# Reworking a nanobody interface on the protease Prp

The target is the ribosomal processing cysteine protease Prp from Clostridia.

Target sequence: MTRITLFRSRSHAIGFEAEGHTGYAEEGSDIVCAAISALTQGAVIGLKEVIGLEIALDISDGYMYCMLPKKISAAQQHDAELILNTMAASIASLAETNGDYIKLTDREV

Starting nanobody, numbered sequentially: EVQLVESGGGLVQAGGSLGLSCSASGLISEDSIMGWYRQAPGKQREFVARIYSFGITRYADTVKGRFTISRDNAKNTVYLQMNSLKPEDTAVYYCSSNEFGDDSYWGQGTLVTVSS

Predicted structure:
Amino acid sequence: MTRITLFRSRSHAIGFEAEGHTGYAEEGSDIVCAAISALTQGAVIGLKEVIGLEIALDISDGYMYCMLPKKISAAQQHDAELILNTMAASIASLAETNGDYIKLTDREV
Amino acid sequence: EVQLVESGGGLVQAGGSLGLSCSASGLISEDSIMGWYRQAPGKQREFVARIYSFGITRYADTVKGRFTISRDNAKNTVYLQMNSLKPEDTAVYYCSSNEFGDDSYWGQGTLVTVSS
């Protein structure tokens, strides 16, 4: 099971965390873990390298945490939300056909 | 530059409780990632707990339900409350801070000994 939490502030996406095991798994679970890794790392690259934000980032064994800095321009916030919401929508689409392996939730912070 | 100083270590009986503090000097934002790690003799340093923005926390499986990390941003202090201590919790406990980017800061450590 891979768990993704999208963090929101006043309904705006501001970050996420992802956690999951890499232990022995069915073939379907391995493919799902690879897809989630690509989507979450893609969002981090978009925020950090394409927009150029100094995001708060914690990547360790089976875990990823990502949070926008509090002081960003309105244009940066718009672009960051687009990236985060695209990531979340892509994960939700995967969950429609892989629901036993993916749990996506929102958390208002 | 940030300096971290741990305190509160000591000797405690198994089943007991102990609270650790880590005071930070220098510029620390409330968005900084703060954490606790520990190192037992002859072992590698291992993750214990981290605290993120908005009070989001994460724990190692071995300490979930027994340890609680918290933070007082006004005092630039992070805490680790350790309950139901076991002899295998004996280690030097280190405070850590990770600001934006790759920078990491570490304290000198505080020894916790849990006797059976």

Both the complex structures and the verdicts on binding were computed, drawn from predicted models and how well their interfaces scored, and nothing was measured.

## 1. Y52L and F54L

For this binder, Y52L combined with F54L was predicted to hinder binding severely compared with the parent sequence, here the starting nanobody. Both positions are in CDR2. In the parent, Y52 hydrogen-bonded to the target's D58 and lay against D58 and Y65, while F54 sat among the target's I14, M67 and V109. Neither leucine could be placed reliably in the model. A likely reason is that leucine is greasy but not aromatic, and cannot replace the hydrogen bond of Y52. The two losses came together, so neither can be blamed alone. The parent stayed unchanged.

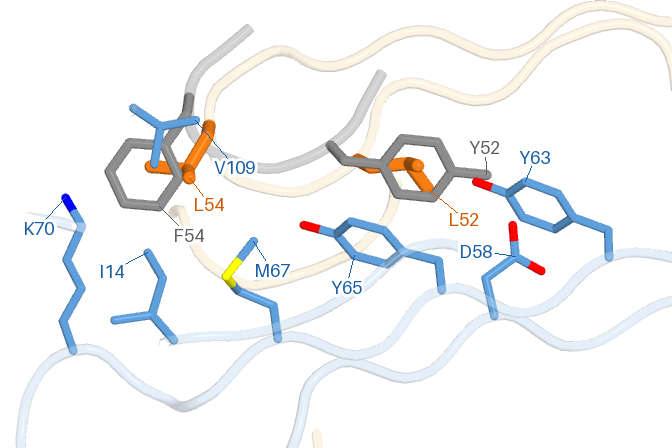
Close-up of Y52L and F54L, with the old side chains in gray, the new ones in orange and the target's I14, D58, Y65, M67 and V109 among the residues in blue. Only one of the repeated predictions is pictured each time, with dashes for its possible hydrogen bonds; the text goes by what most predictions agree on, which may be fewer bonds.

## 2. F54Y

With F54Y, the binder likely ranked above the parent sequence. Y54 kept the modelled contacts with the target's I14, M67 and V109 and added one with K70. Nearby, the binder's I56 gained contact with V109, while R58 lost its hydrogen bond to S60. The improvement probably reflects an aromatic ring that still suited the greasy residues, plus a hydroxyl group that was at home near a charged lysine. F54Y was carried forward into the parent sequence.

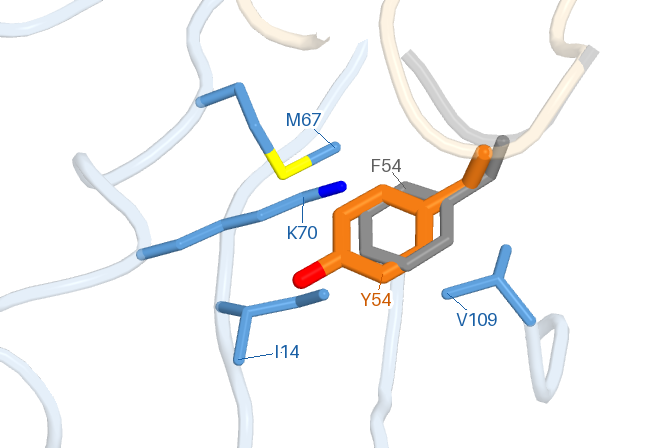
Close-up of F54Y beside the target's I14, M67, K70 and V109.

## 3. I33M and I56P

The candidate with I33M and I56P, modelled in complex with the target, was seemingly a much weaker binder than the parent sequence. In CDR1, I33 had rested on the target's Y65; M33 turned to A56 and D58 instead. In CDR2, P56 kept the contacts of I56 with F7 and V109. The binder's E30 lost its salt bridge with K70, although the side chain of D31 gained a hydrogen bond to that lysine's backbone. These mixed changes do not explain so large a drop, and the two substitutions were not separated. The parent was kept.

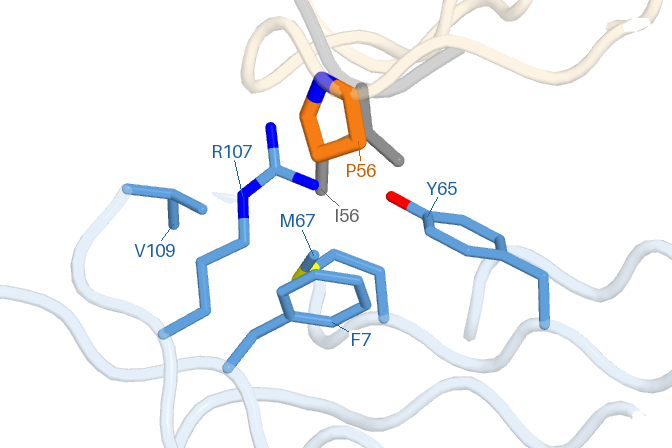
Close-up of I56P near the target's F7, M67, R107 and V109.

## 4. Y54K

For this binder, Y54K was predicted to hinder binding severely. Of the parent tyrosine's contacts with the target's I14, M67, K70 and V109, K54 held only the one with V109. The salt bridge between the binder's R58 and the target's D58 also disappeared, while F100 in CDR3 picked up contacts with I55 and A56. The likely problem was a positive, non-aromatic side chain placed among greasy residues and close to another lysine. Y54 remained in the parent sequence.

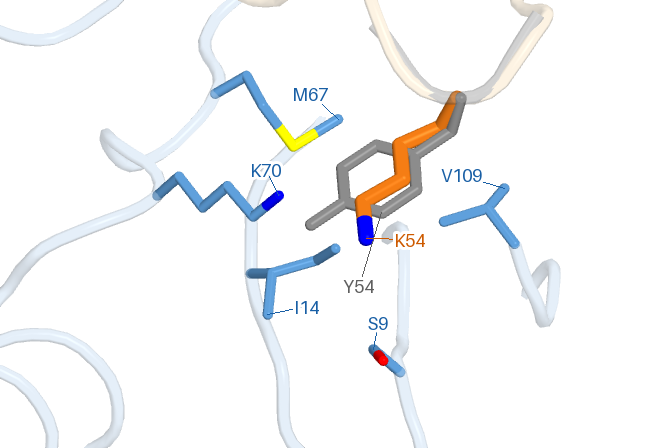
Close-up of Y54K with the target's I14, M67, K70 and V109.

## 5. Y52H

With Y52H, the binder likely ranked below the parent sequence. In the parent, Y52 hydrogen-bonded to the target's D58 and touched D58, Y63 and Y65. H52 preserved the hydrogen bond and the contact with Y65 but no longer reached Y63. Elsewhere, R58 lost its salt bridge with D58, and I56 lost V109. Histidine is also aromatic but smaller, so it probably covered less of this tyrosine-rich surface. The parent kept Y52.

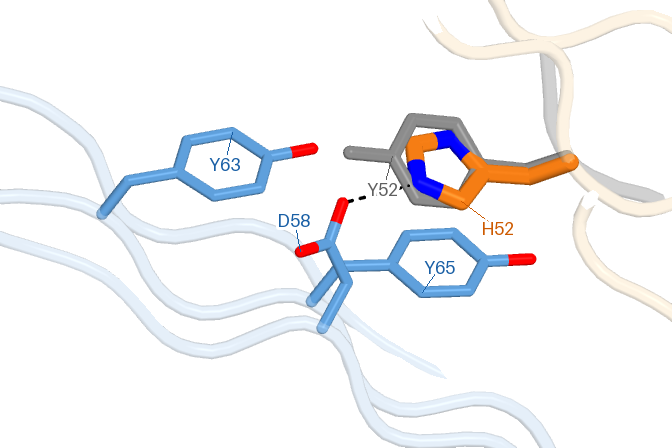
Close-up of Y52H facing the target's D58, Y63 and Y65.

## 6. D31M and S53I

The candidate with D31M and S53I, modelled in complex with the target, was seemingly a weaker binder than the parent sequence. In CDR1, D31 had lain against the target's K70; M31 shifted to M67. In CDR2, S53 had made only slight contact with Y65 and M67, whereas I53 settled on K70. Y54 then lost its own contact with K70, and R58 lost its salt bridge with D58. One plausible cause is the removal of a negative charge beside a lysine, but the paired test cannot isolate it. Neither substitution was kept.

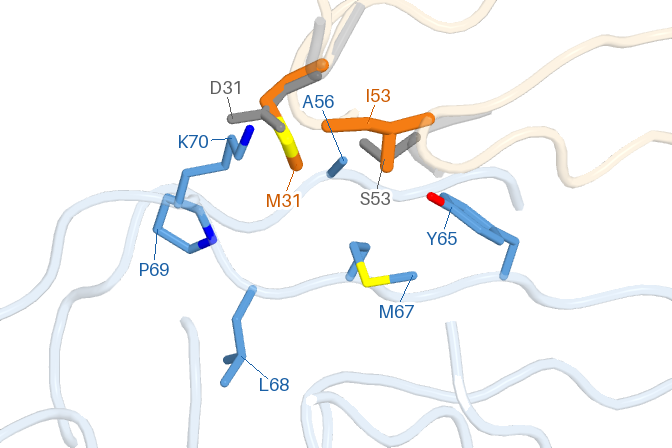
Close-up of D31M and S53I around the target's Y65, M67, P69 and K70.

## 7. I56Y

For this binder, I56Y was predicted to hinder binding. The parent's I56 touched the target's F7 and V109. Y56 stayed on F7, left V109, and added contacts with E17 and R107, including a hydrogen bond to E17. D31 also gained a hydrogen bond to the backbone of K70, while Y52 lost contact with Y63. On paper the new residue did more than the old one, so its contacts do not account for the poorer prediction. I56 stayed in the parent sequence.

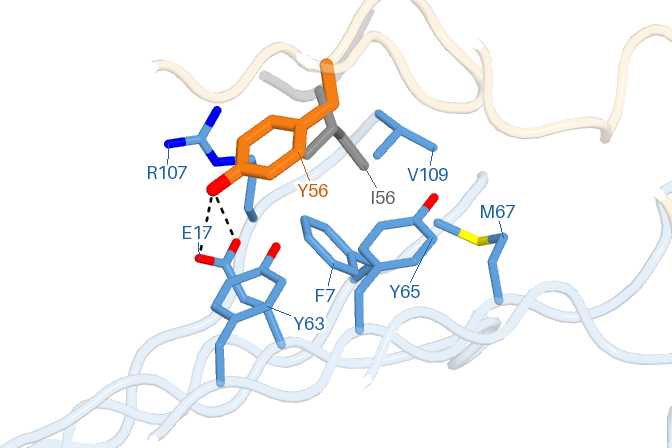
Close-up of I56Y with the target's F7, E17, R107 and V109.

## 8. Y52G and S53W

With Y52G and S53W, the binder likely ranked far below the parent sequence. G52 gave up the hydrogen bond to the target's D58 and nearly all contact with the tyrosines, leaving only a faint touch on Y65. Next to it, W53 spread onto K70, where S53 had contributed little. I56 also lost V109. Glycine has no side chain with which to replace tyrosine's contacts, which probably explains part of the drop, though the effect of W53 remains unknown. The parent was unchanged.

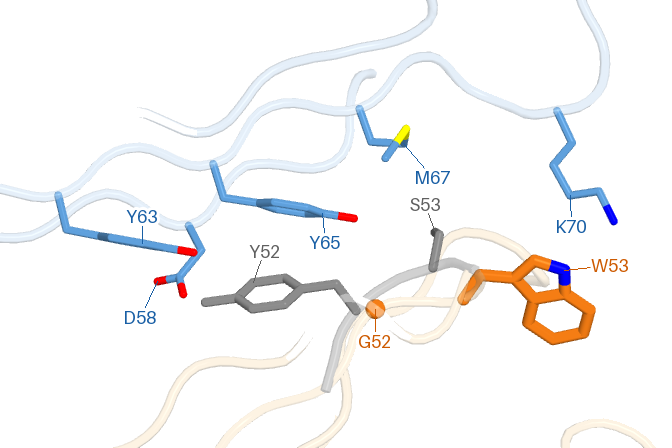
Close-up of Y52G and S53W near the target's D58, Y63, Y65 and K70.

## 9. I56V and G101Y

The candidate with I56V and G101Y, modelled in complex with the target, was seemingly a weaker binder than the parent sequence. V56 still met the target's F7 but lost V109, perhaps because valine is shorter than isoleucine. In CDR3, G101 had only grazed L57, while Y101 lay against both K48 and L57. Those additions came as I33 lost Y65 and Y52 lost Y63. Which substitution did the harm is unresolved, and neither was carried forward.

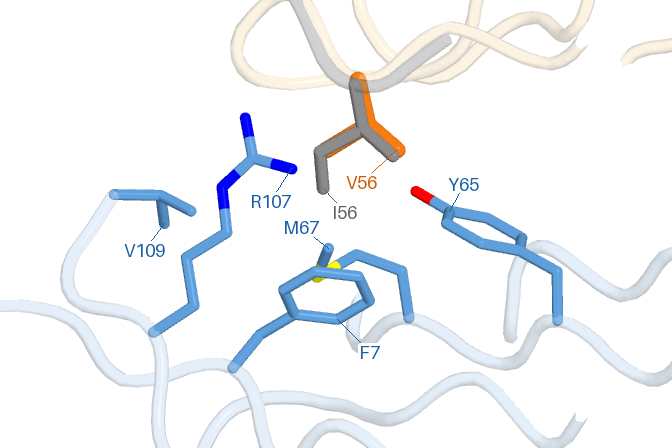
Close-up of I56V beside the target's F7, M67, R107 and V109.

## 10. R50N and R58Y

For this binder, R50N together with R58Y was predicted to hinder binding severely. Both parent arginines, in CDR2, formed salt bridges with the target's D58, and R58 also lay against Y63. Neither replacement could be placed with confidence. The probable cost was losing both positive charges facing an acidic residue at once, but the pair does not show how much each arginine mattered. Both stayed in the parent sequence.

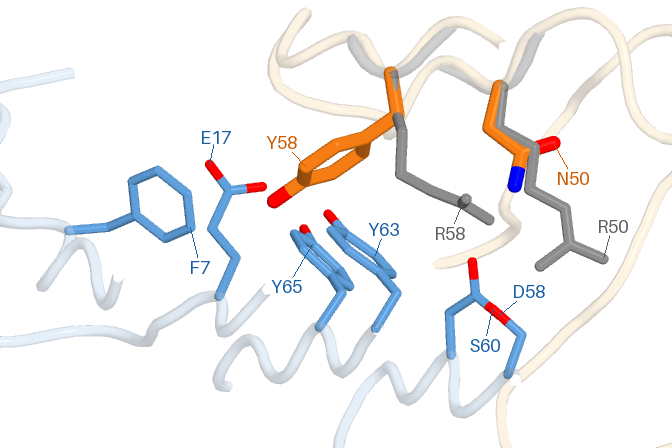
Close-up of R50N and R58Y, laid onto the earlier design's pose, with the target's D58, S60 and Y63.

## 11. Y54N and F100W

With Y54N and F100W, the binder likely ranked far below the parent sequence. Y54 had been in contact with the target's I14, M67, K70 and V109, whereas F100 in CDR3 only brushed E54. The model gave no dependable position for either N54 or W100. Asparagine is small, polar and not aromatic, so it was probably a poor substitute for tyrosine among greasy residues. The contribution of F100W cannot be separated. The parent was kept.

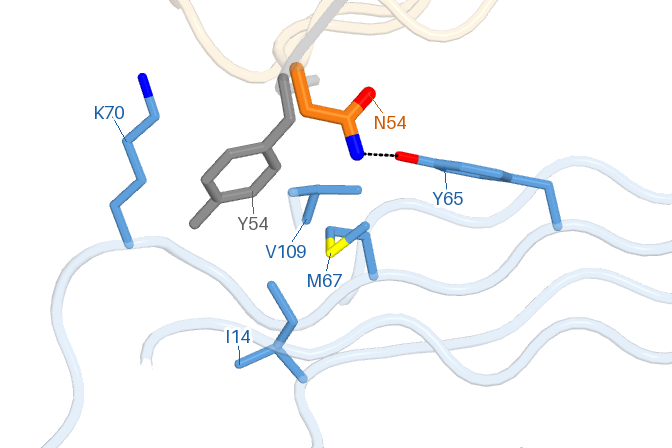
Close-up of Y54N near the target's I14, M67, K70 and V109.

## 12. D31I and Y52K

The candidate with D31I and Y52K, modelled in complex with the target, was seemingly a much weaker binder than the parent sequence. I31 exchanged the target's K70 for A56 and P69. K52 formed salt bridges with E17 and D58, hydrogen-bonded to Y63 and still touched Y65. Meanwhile R58 lost its salt bridge with D58, and I56 lost V109. The new charge pairs evidently did not make up for the losses, perhaps because lysine lacks tyrosine's aromatic ring. The two substitutions were not tested apart, and neither was kept.

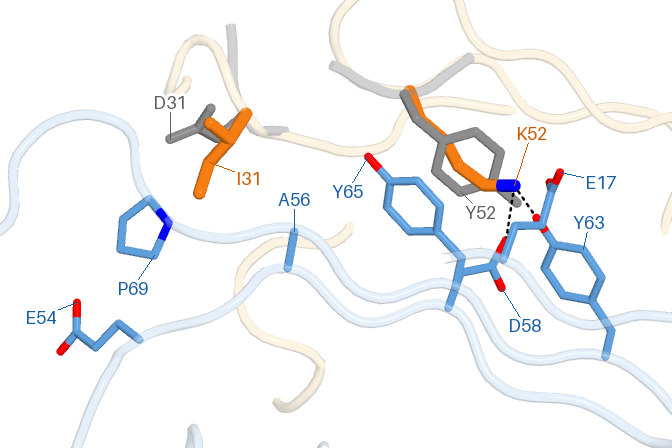
Close-up of D31I and Y52K with the target's E17, A56, D58, Y65 and P69.

## 13. I33Y and G55D

For this binder, I33Y together with G55D was predicted to help binding. Where I33 had rested on the target's Y65, Y33 lay against L57 and D58, and its side chain hydrogen-bonded to the backbone of L57. D55, like G55 before it, made no steady contact. D31 moved onto P69 and its side chain hydrogen-bonded to the backbone of K70, although E30 lost its salt bridge with that lysine. Tyrosine's mix of aromatic and polar character probably suited this spot, but the role of D55 was unclear. Both substitutions joined F54Y in the parent sequence.

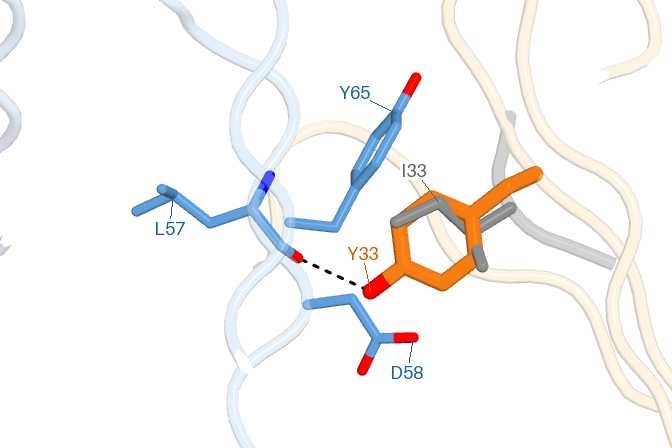
Close-up of I33Y with the target's L57, D58 and Y65.

## 14. Y54D

With Y54D, the binder likely ranked far below the parent sequence. Y54 had kept its contacts with the target's I14, M67, K70 and V109, but D54 could not be placed reliably. An acid might be expected to welcome K70, yet a small charged side chain was probably ill suited to the greasy residues around it. Y54 stayed.

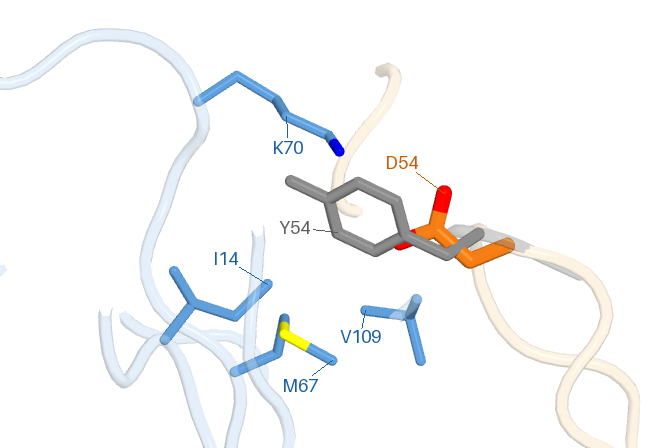
Close-up of Y54D near the target's I14, M67, K70 and V109.

## 15. R50I

The R50I candidate, modelled in complex with the target, was seemingly no different as a binder from the parent sequence. R50 had formed a salt bridge with the target's D58, while uncharged I50 only skimmed that residue. The salt bridge therefore seems to have added little here, perhaps because other binder residues still engaged D58. With no predicted gain, R50 was retained.

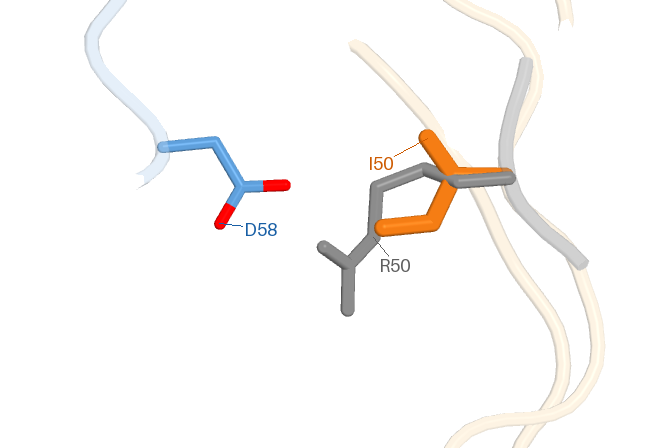
Close-up of R50I beside the target's D58.

## 16. Y33I

For this binder, Y33I was predicted to hinder binding. It restored the original residue at position 33 while leaving D55 in place. I33 returned to the target's Y65 and lost the contacts with L57 and D58, along with the hydrogen bond to the backbone of L57. E30 and D31 regained salt bridges with K70, but these did not offset the loss. The polar hydroxyl that isoleucine lacks was probably important. This test supports Y33 itself, at least alongside D55, and the parent kept it.

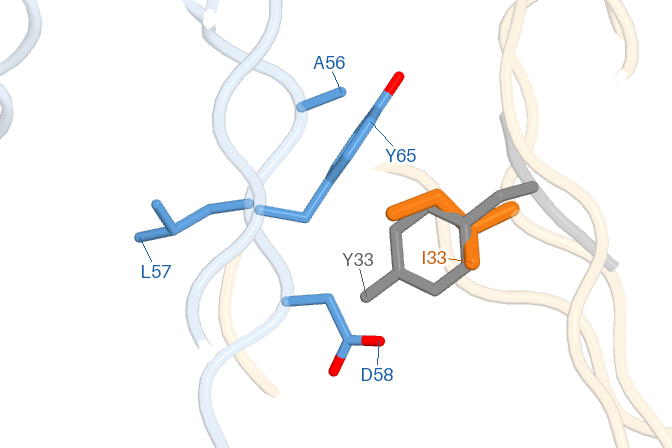
Close-up of Y33I with the target's L57, D58 and Y65.

The overall best design was therefore the parent carrying I33Y, F54Y and G55D, predicted to bind far better than the starting nanobody.

Final sequence: EVQLVESGGGLVQAGGSLGLSCSASGLISEDSYMGWYRQAPGKQREFVARIYSYDITRYADTVKGRFTISRDNAKNTVYLQMNSLKPEDTAVYYCSSNEFGDDSYWGQGTLVTVSS

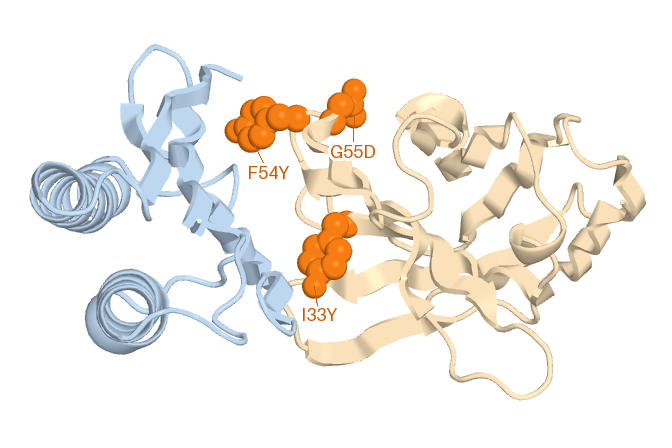
The whole final complex, with the target in pale blue, the binder in pale orange and the side chains that differ from the start as orange spheres.

## What this target wants from a binder

The predictions favor an aromatic side chain at position 54, set among the target's I14, M67 and V109. Tyrosine, which also meets K70, was preferred to phenylalanine. Lysine and aspartate each did badly alone, and leucine and asparagine did badly in pairs.

Position 52 also favors tyrosine, which combines a hydrogen bond to D58 with contact on Y65. Histidine alone was worse, and every pair that replaced this tyrosine fared much worse. At position 33, tyrosine is favored over isoleucine for its reach to L57 and D58. The value of D55 remains open.

Isoleucine is the safest choice at position 56, near F7 and V109. Tyrosine was worse there, while the evidence against valine and proline comes only from pairs. Aspartate at 31 suits the K70 region, though its greasy replacements were also tested only in pairs.

Toward D58, R50 appears replaceable by isoleucine. R58 is best kept, since it was changed only together with R50, with a poor result. Above all, the predictions advise against trading the aromatic residues at 52 and 54 for small or charged ones, and against counting new contacts as proof of better binding.